Mutational analysis of an antibody Fv designed against a UvrC GIY-YIG domain

Target, the GIY-YIG domain of UvrABC system protein C from Methanococcoides burtonii: ELPGVYLMKDISDNIIYIGKAKSLKKRVSQYFQSSKNHSSKTRAMVRKIADVDYIVTESEVAALILEANLVKKNRPHYNI

Starting Fv: VH: EVQLVESGGGLIQPGGSLRLSCAASGLRFGFSAFHWVRQAPGKGLEWVSVLSLLDNTYYADSVKGRFTISRNNSKNTLYLQMNSLRAEDTAIYYCARDPFPRNPSWGQGTLVTVSS VL: DIQMTQSPSSVSASVGDRVTITCRASQGIGIELAWYQQKPGKAPQLLIYAADLLASGVPPRFSGSGSGTDFTLTITSLQPEDFASYYCQQYKSGDSYTFGGGTKVEIK

Computed backbone of the complex, before any changes:
Amino acid sequence: ELPGVYLMKDISDNIIYIGKAKSLKKRVSQYFQSSKNHSSKTRAMVRKIADVDYIVTESEVAALILEANLVKKNRPHYNI
Amino acid sequence: EVQLVESGGGLIQPGGSLRLSCAASGLRFGFSAFHWVRQAPGKGLEWVSVLSLLDNTYYADSVKGRFTISRNNSKNTLYLQMNSLRAEDTAIYYCARDPFPRNPSWGQGTLVTVSS
Amino acid sequence: DIQMTQSPSSVSASVGDRVTITCRASQGIGIELAWYQQKPGKAPQLLIYAADLLASGVPPRFSGSGSGTDFTLTITSLQPEDFASYYCQQYKSGDSYTFGGGTKVEIK
Repeated sequence: ELPGVYLMKDISDNIIYIGKAKSLKKRVSQYFQSSKNHSSKTRAMVRKIADVDYIVTESEVAALILEANLVKKNRPHYNI
Repeated sequence: EVQLVESGGGLIQPGGSLRLSCAASGLRFGFSAFHWVRQAPGKGLEWVSVLSLLDNTYYADSVKGRFTISRNNSKNTLYLQMNSLRAEDTAIYYCARDPFPRNPSWGQGTLVTVSS
Repeated sequence: DIQMTQSPSSVSASVGDRVTITCRASQGIGIELAWYQQKPGKAPQLLIYAADLLASGVPPRFSGSGSGTDFTLTITSLQPEDFASYYCQQYKSGDSYTFGGGTKVEIK
């Protein structure tokens, strides 16, 4: 169980979504399981994902701070 | 650059065992799903097994109970342990890295021949 | 496992022809379908994922369509380098990744 930040990327290597997790592998895996509870926006995002990058952090707090900074810097299409 | 190199193929008699290796470089091994895919001579592609991002293992029905996928993260190496081999297991075996979802990198393949 | 039925098994065509290959899933897979190209003696290469998204470096004469159970790969103007075998693959369940039987595209 590794906390941190994940960066969803499209086929052109553009960052399209940034999120944080208590467990990076579990969170990312959930996106690609059944889509029954996914919104239409989330389904649209998932179809475009071609790669995922991970940044492991020391804690959930570090993940929260890093995620906020990266979202502000990158303004990915699927982040609010 | 992602590179995958399979090894361990060869000639084996029916009922025998063989372990294939797939050495990986240029990737974060612990954050990847991996597959074995095989292709019998002159035939199409057949998916064999996956080791998921969460280390769950799944197998095609044709190999279930006989083959085991595993990995050693410290060696960046994926394995396929093949037991109770049959003539129909004769194929080129490819390993592939799936960075989740479908953008795989493939190895060059290793030939396994099962004949008496 | 989800069975993938691919047709035709082979096609004989000339440079410039339109080639259409179909793939049918035994149950609904949404858009979780990929197409691969394989040349003799080489590993497969991804052409299309998510039913209709072109992989990096794939020329626009390739296109995919479909959802649910019925999918199509189209080559709009066949080039000499396109003579190869083509496979669909489903990735819907995440616990199996079955391929179609393949289509060999040969020069007429």

The site comprised a helical face running from L24 to F32, a strand from A50 to V56, the helical residues R47 and K48, and loop residues including L2 and I11. Antibody residues are marked HC (heavy chain) or LC (light chain) and numbered sequentially along each chain; unmarked residues belong to the target. No antibody was made or assayed, and all structures and binding effects are predictions. Each step mutated the reference, the best design up to that point.

Step 1. HC G30N, HC F31L and LC D52S replaced, respectively, a backbone hydrogen-bond partner of K25, a ring lying against L2, L24, K25, Y54 and V56, and a salt-bridge partner of R47. Together they were predicted to hurt binding severely. The variant could not be placed reliably, and losing either the ring or the charge may have contributed.

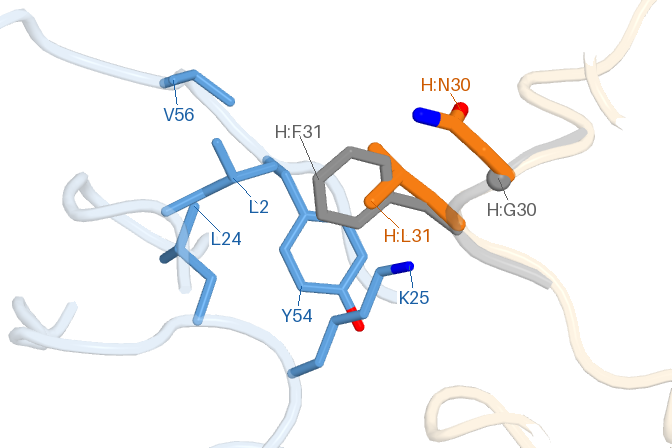
HC F31L and HC G30N overlaid on the reference pose near L24, K25 and Y54, with old side chains gray, new ones orange and target residues blue. Each close-up shows one of several predicted models, with close polar atoms joined by dashes; a bond that most other predictions lack is treated as absent in the text.

Step 2. HC F31Y added a hydroxyl to that ring, while HC N103K and LC A50L changed residues touching A50 and R47, respectively. Predicted recognition of the target was far poorer than in the reference. No dependable pose emerged; all three side chains grew, so crowding was a possible cause.

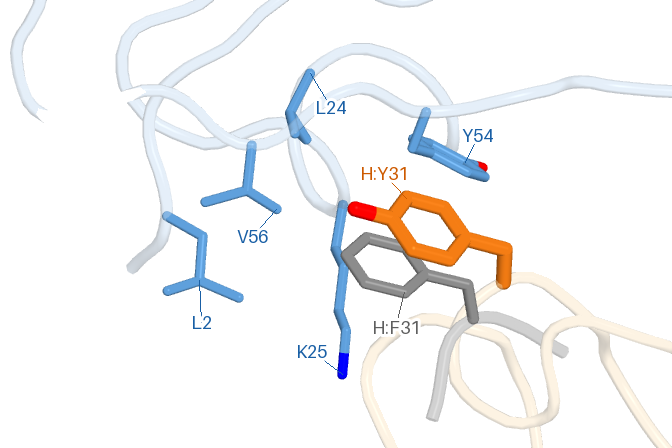
HC F31Y overlaid on the reference pose near L2, L24, K25, Y54 and V56.

Step 3. HC R28Q altered a CDR-H1 residue hydrogen-bonded to the Y54 backbone. The mutant was expected to bind more avidly and became the reference. Glutamine kept the bond and also rested against Y54, suggesting that a shorter, neutral polar side chain fitted this strand better.

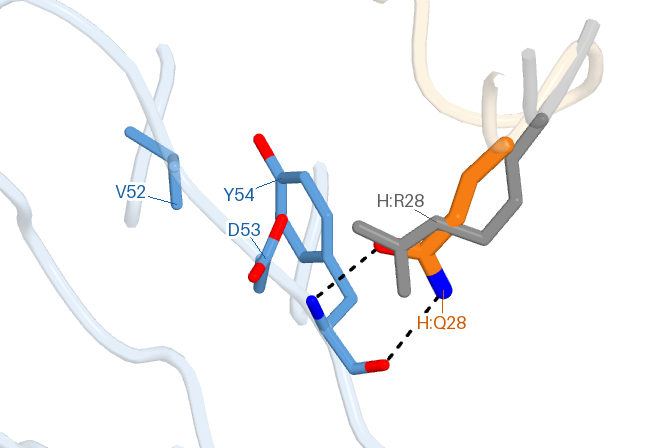
HC R28Q beside V52, D53 and Y54.

Step 4. HC F31L was combined with HC R102K, at a residue grazing F32, I49 and A50, and LC L53S, at a leucine against R47. In the computational screen, the set was predicted to weaken binding greatly. Its placement was uncertain, perhaps because two hydrophobic contacts shrank at once.

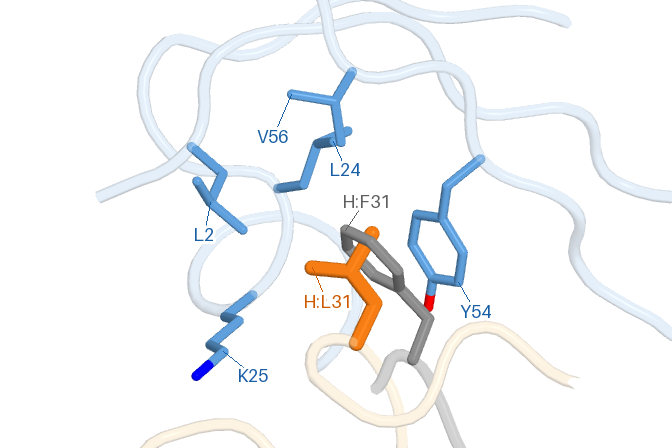
HC F31L among L2, L24, K25, Y54 and V56.

Step 5. HC L54Y, HC N103H and LC D52W put aromatic rings in place of a leucine against K25 and S29, an asparagine bonded backbone to backbone with A50, and the aspartate paired with R47. They were predicted to impair binding badly. The model gave no trustworthy complex, and added bulk or the missing charge could have been responsible.

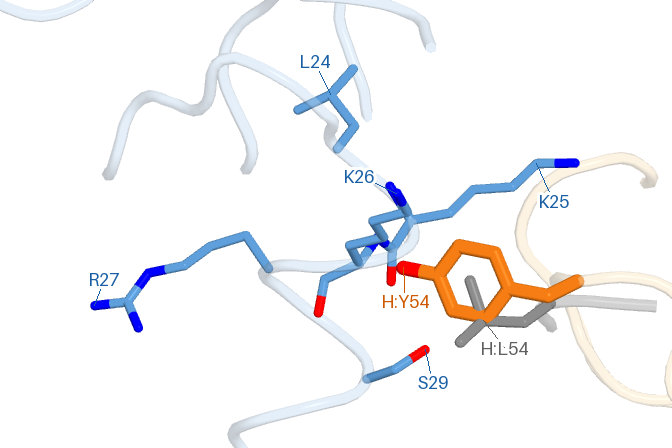
HC L54Y overlaid on the reference pose near K25, K26 and S29.

Step 6. HC Q28E, HC N103I and LC Y49E changed the partners of Y54, A50 and I11, respectively. Modelled recognition fell far below that of the reference, with no reliable binding mode. Glutamate plausibly suited neither the hydrophobic I11 nor a strand bearing D51 and D53.

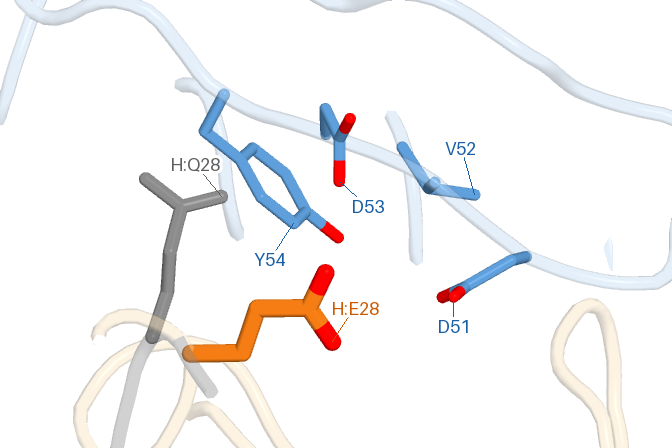
HC Q28E overlaid on the reference pose near D51, D53 and Y54.

Step 7. HC G30A added a methyl at the backbone partner of K25, while HC P101T and LC A55G changed residues that only brushed A50 and I11, respectively. The mutant was expected to bind much less avidly. Its pose was unresolved, and the light contacts at stake explained little; an altered loop shape was possible.

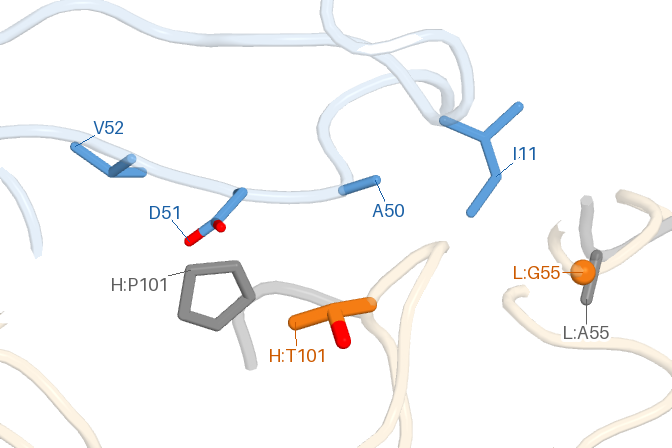
HC P101T and LC A55G overlaid on the reference pose near I11, A50, D51 and V52.

Step 8. HC L54Y was tried alone, replacing the CDR-H2 leucine against K25 and S29. The screen predicted much weaker binding and gave no credible pose. Tyrosine was probably too bulky for this helical face, and this mutation could by itself have accounted for step 5.

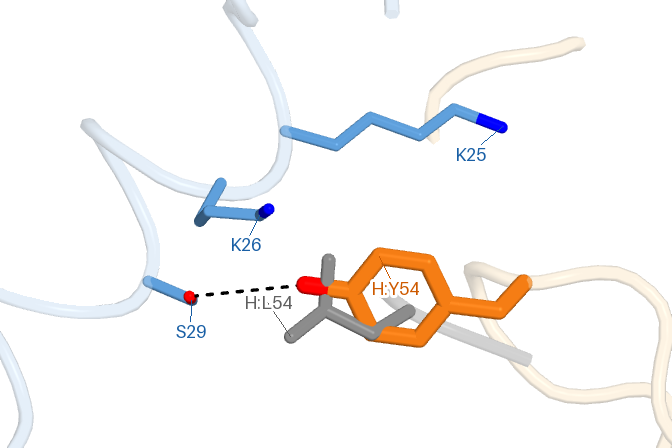
HC L54Y beside K25, K26 and S29.

Step 9. HC G30A and LC A55G, at the residues meeting K25 and I11, were joined by HC D98M, at a CDR-H3 position without persistent target contact. The combination was predicted to help binding and became the reference. The contacts at all three positions were unchanged and did not explain the gain. The contrast with step 7 suggested that HC P101T had been harmful, that HC D98M was helpful, or both.

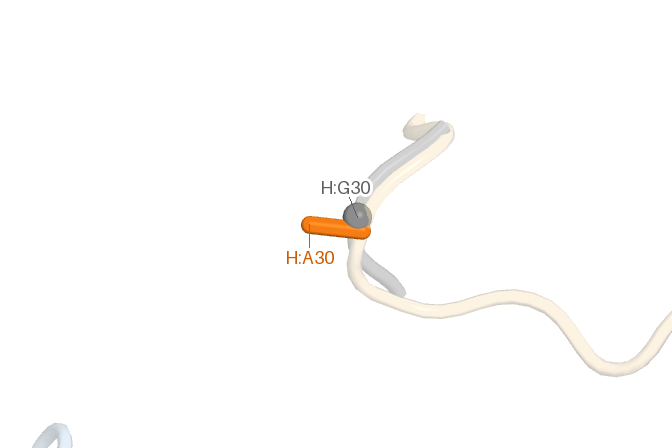
HC G30A, with no target residue near enough to be drawn.

Step 10. HC F31Y, HC D55E and LC S56Y changed the ring against L24, K25, Y54 and V56, an aspartate skimming K25, and a serine against I11. Predicted recognition was far poorer than in the reference. HC Y31 kept the ring's contacts and HC E55 formed a salt bridge with K25, but LC Y56 scarcely reached I11 and LC L53 lost K48. Looser light-chain packing, or a hydroxyl in a hydrophobic patch, may have outweighed the new ion pair.

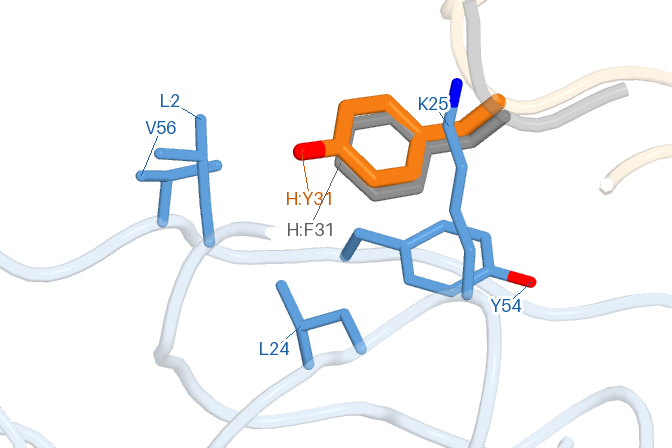
HC F31Y among L2, L24, K25, Y54 and V56.

Step 11. HC L53E replaced a leucine against K25 and V28, HC R102F an arginine touching F32 and bonded to the V46 backbone, and LC A50Y an alanine grazing R47. The mutant was expected to bind far less avidly. LC Y50 lay against R47, but HC E53 and HC F102 made only marginal contact with K25 and A50, respectively. Neighboring residues lost S29, I11 and K48, suggesting that the whole interface had loosened.

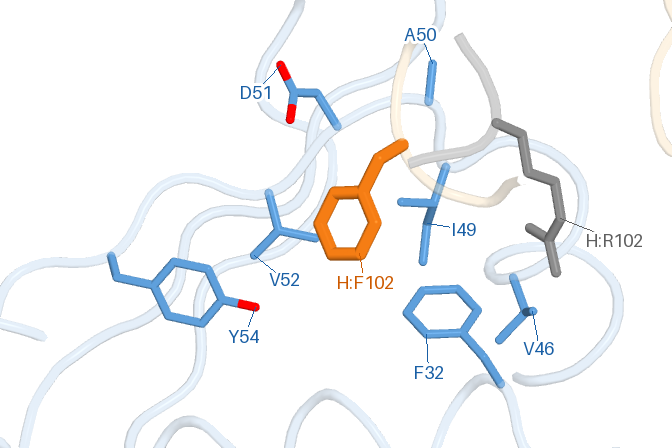
HC R102F near F32, V46, I49 and A50.

Step 12. HC R102W changed the same arginine, HC N103Q a residue against I11 and A50, and LC D52E the salt-bridge partner of R47. The screen predicted a large loss of binding. HC W102 bonded to the I49 backbone and touched A50, HC Q103 made a backbone bond with A50, and the salt bridge survived. However, LC L53 lost R47 and K48, possibly because the larger side chains displaced the light chain.

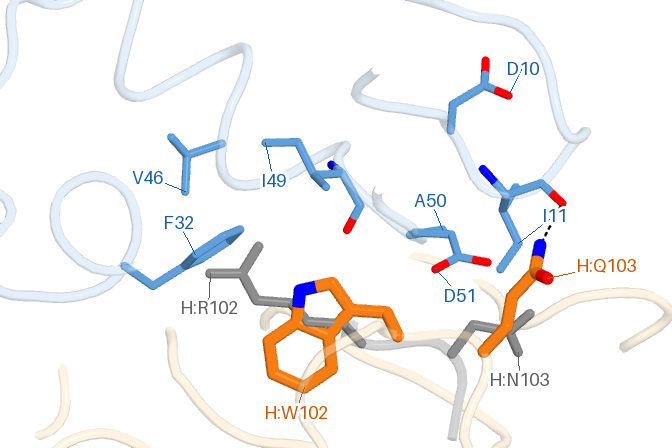
HC R102W and HC N103Q near I11, F32, I49 and A50.

Step 13. HC F100K replaced a ring against F32 and V52, HC R102Y the arginine meeting F32 and V46, and LC I31D an isoleucine against R47. The set was predicted to improve binding and became the reference. HC K100 touched F32 and bonded to its backbone, LC D31 formed a salt bridge with R47, and HC Y102 only brushed A50 and D51. HC P101 gained contact with F32 and V52 and a backbone bond to D51. Better charge pairing and a reseated CDR-H3 were plausible causes, although no mutation was isolated.

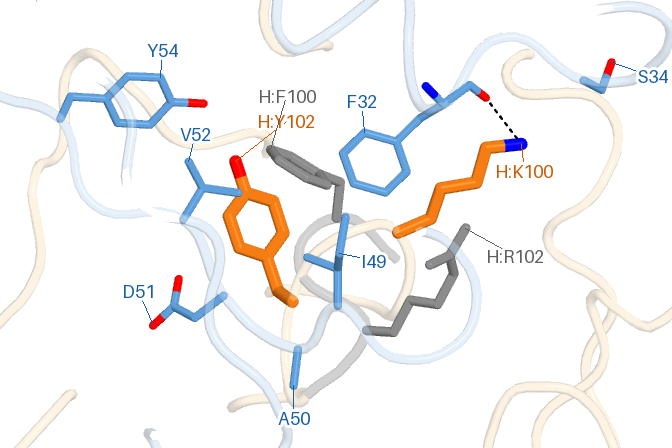
HC R102Y and HC F100K near F32, A50, D51 and V52.

Step 14. HC F31S, HC L54T and LC S56A shortened the ring against L24, K25, Y54 and V56, the leucine against K25, K26 and S29, and a serine at the edge of I11. Modelled recognition was far poorer, and no convincing complex formed. Small polar residues probably could not replace the two hydrophobic heavy-chain contacts.

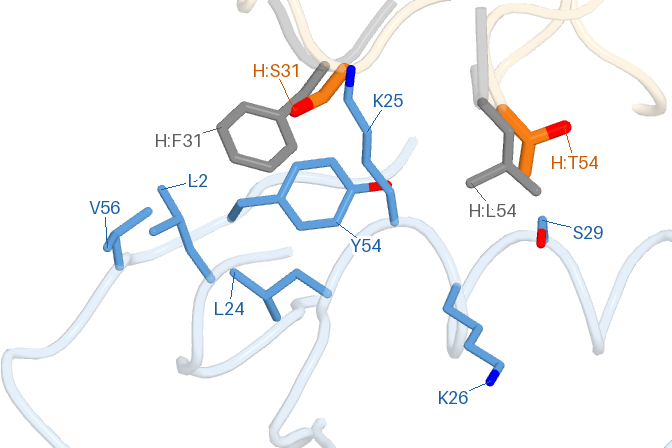
HC F31S and HC L54T near L24, K25, S29 and Y54.

Step 15. HC P101T alone replaced the proline that lay against F32 and V52 and shared a backbone bond with D51. The mutant was expected to bind less avidly than the reference. Threonine retained only F32, and LC L53 lost K48. Proline's rigidity likely held CDR-H3 against the strand, consistent with step 7.

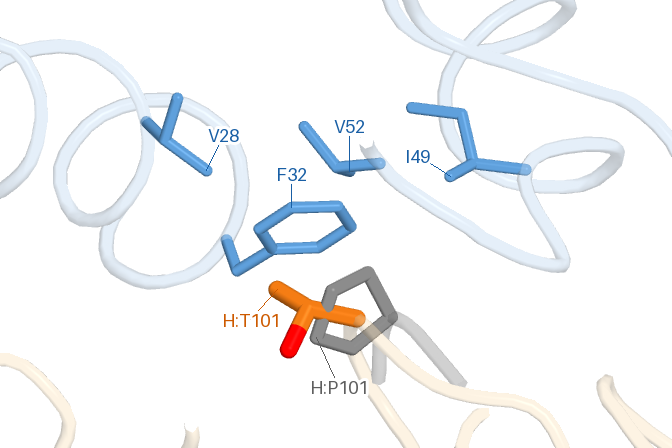
HC P101T near V28, F32, I49 and V52.

Step 16. HC Q28L replaced the glutamine bonded to Y54, while LC Y49S and LC S56G trimmed residues in firm and faint contact with I11, respectively. The screen predicted much weaker binding. HC L28 still touched Y54 but lacked the hydrogen bond, LC S49 had no lasting contact, and LC G56 remained marginal. The lost bond and the lost ring may both have mattered.

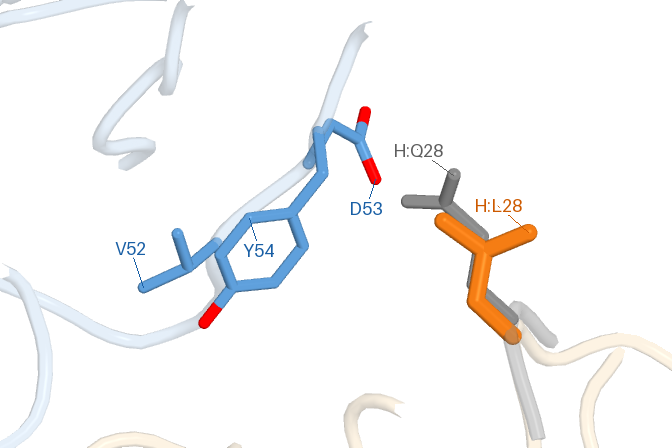
HC Q28L beside V52, D53 and Y54.

The best design was that of step 13, carrying HC R28Q, HC G30A, HC D98M, HC F100K, HC R102Y, LC I31D and LC A55G. It had a confidently modelled interface and was predicted to bind far better than the starting Fv.

Final Fv: VH: EVQLVESGGGLIQPGGSLRLSCAASGLQFAFSAFHWVRQAPGKGLEWVSVLSLLDNTYYADSVKGRFTISRNNSKNTLYLQMNSLRAEDTAIYYCARMPKPYNPSWGQGTLVTVSS VL: DIQMTQSPSSVSASVGDRVTITCRASQGIGDELAWYQQKPGKAPQLLIYAADLLGSGVPPRFSGSGSGTDFTLTITSLQPEDFASYYCQQYKSGDSYTFGGGTKVEIK

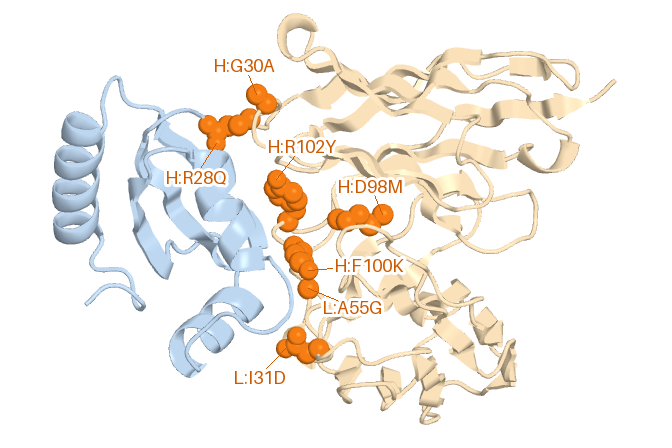
The final complex, with the target pale blue, the Fv pale orange and side chains that differ from the start as orange spheres.

Overall, the predictions favored hydrophobic cover of the helix and adjoining strand: phenylalanine at HC 31 against L24, K25, Y54 and V56, and leucines at HC 53 and HC 54 along the helix. They also favored hydrogen bonds to the target's backbone, from glutamine at HC 28 to Y54 and from proline at HC 101 to D51. In the best model, HC K100 bonded to F32, HC N103 to A50, and HC R97 paired with D51. The basic R47 and K48 were met by aspartates at LC 31 and LC 52, both paired with R47, and by leucine at LC 53, while LC Y49 covered I11.

The clearest changes to avoid were tyrosine at HC 54 and threonine at HC 101, each predicted to be harmful alone. Replacing HC F31, HC N103 or LC D52 was always disfavored, though only ever tried alongside other mutations. A new salt bridge did not ensure a predicted gain when packing elsewhere was lost.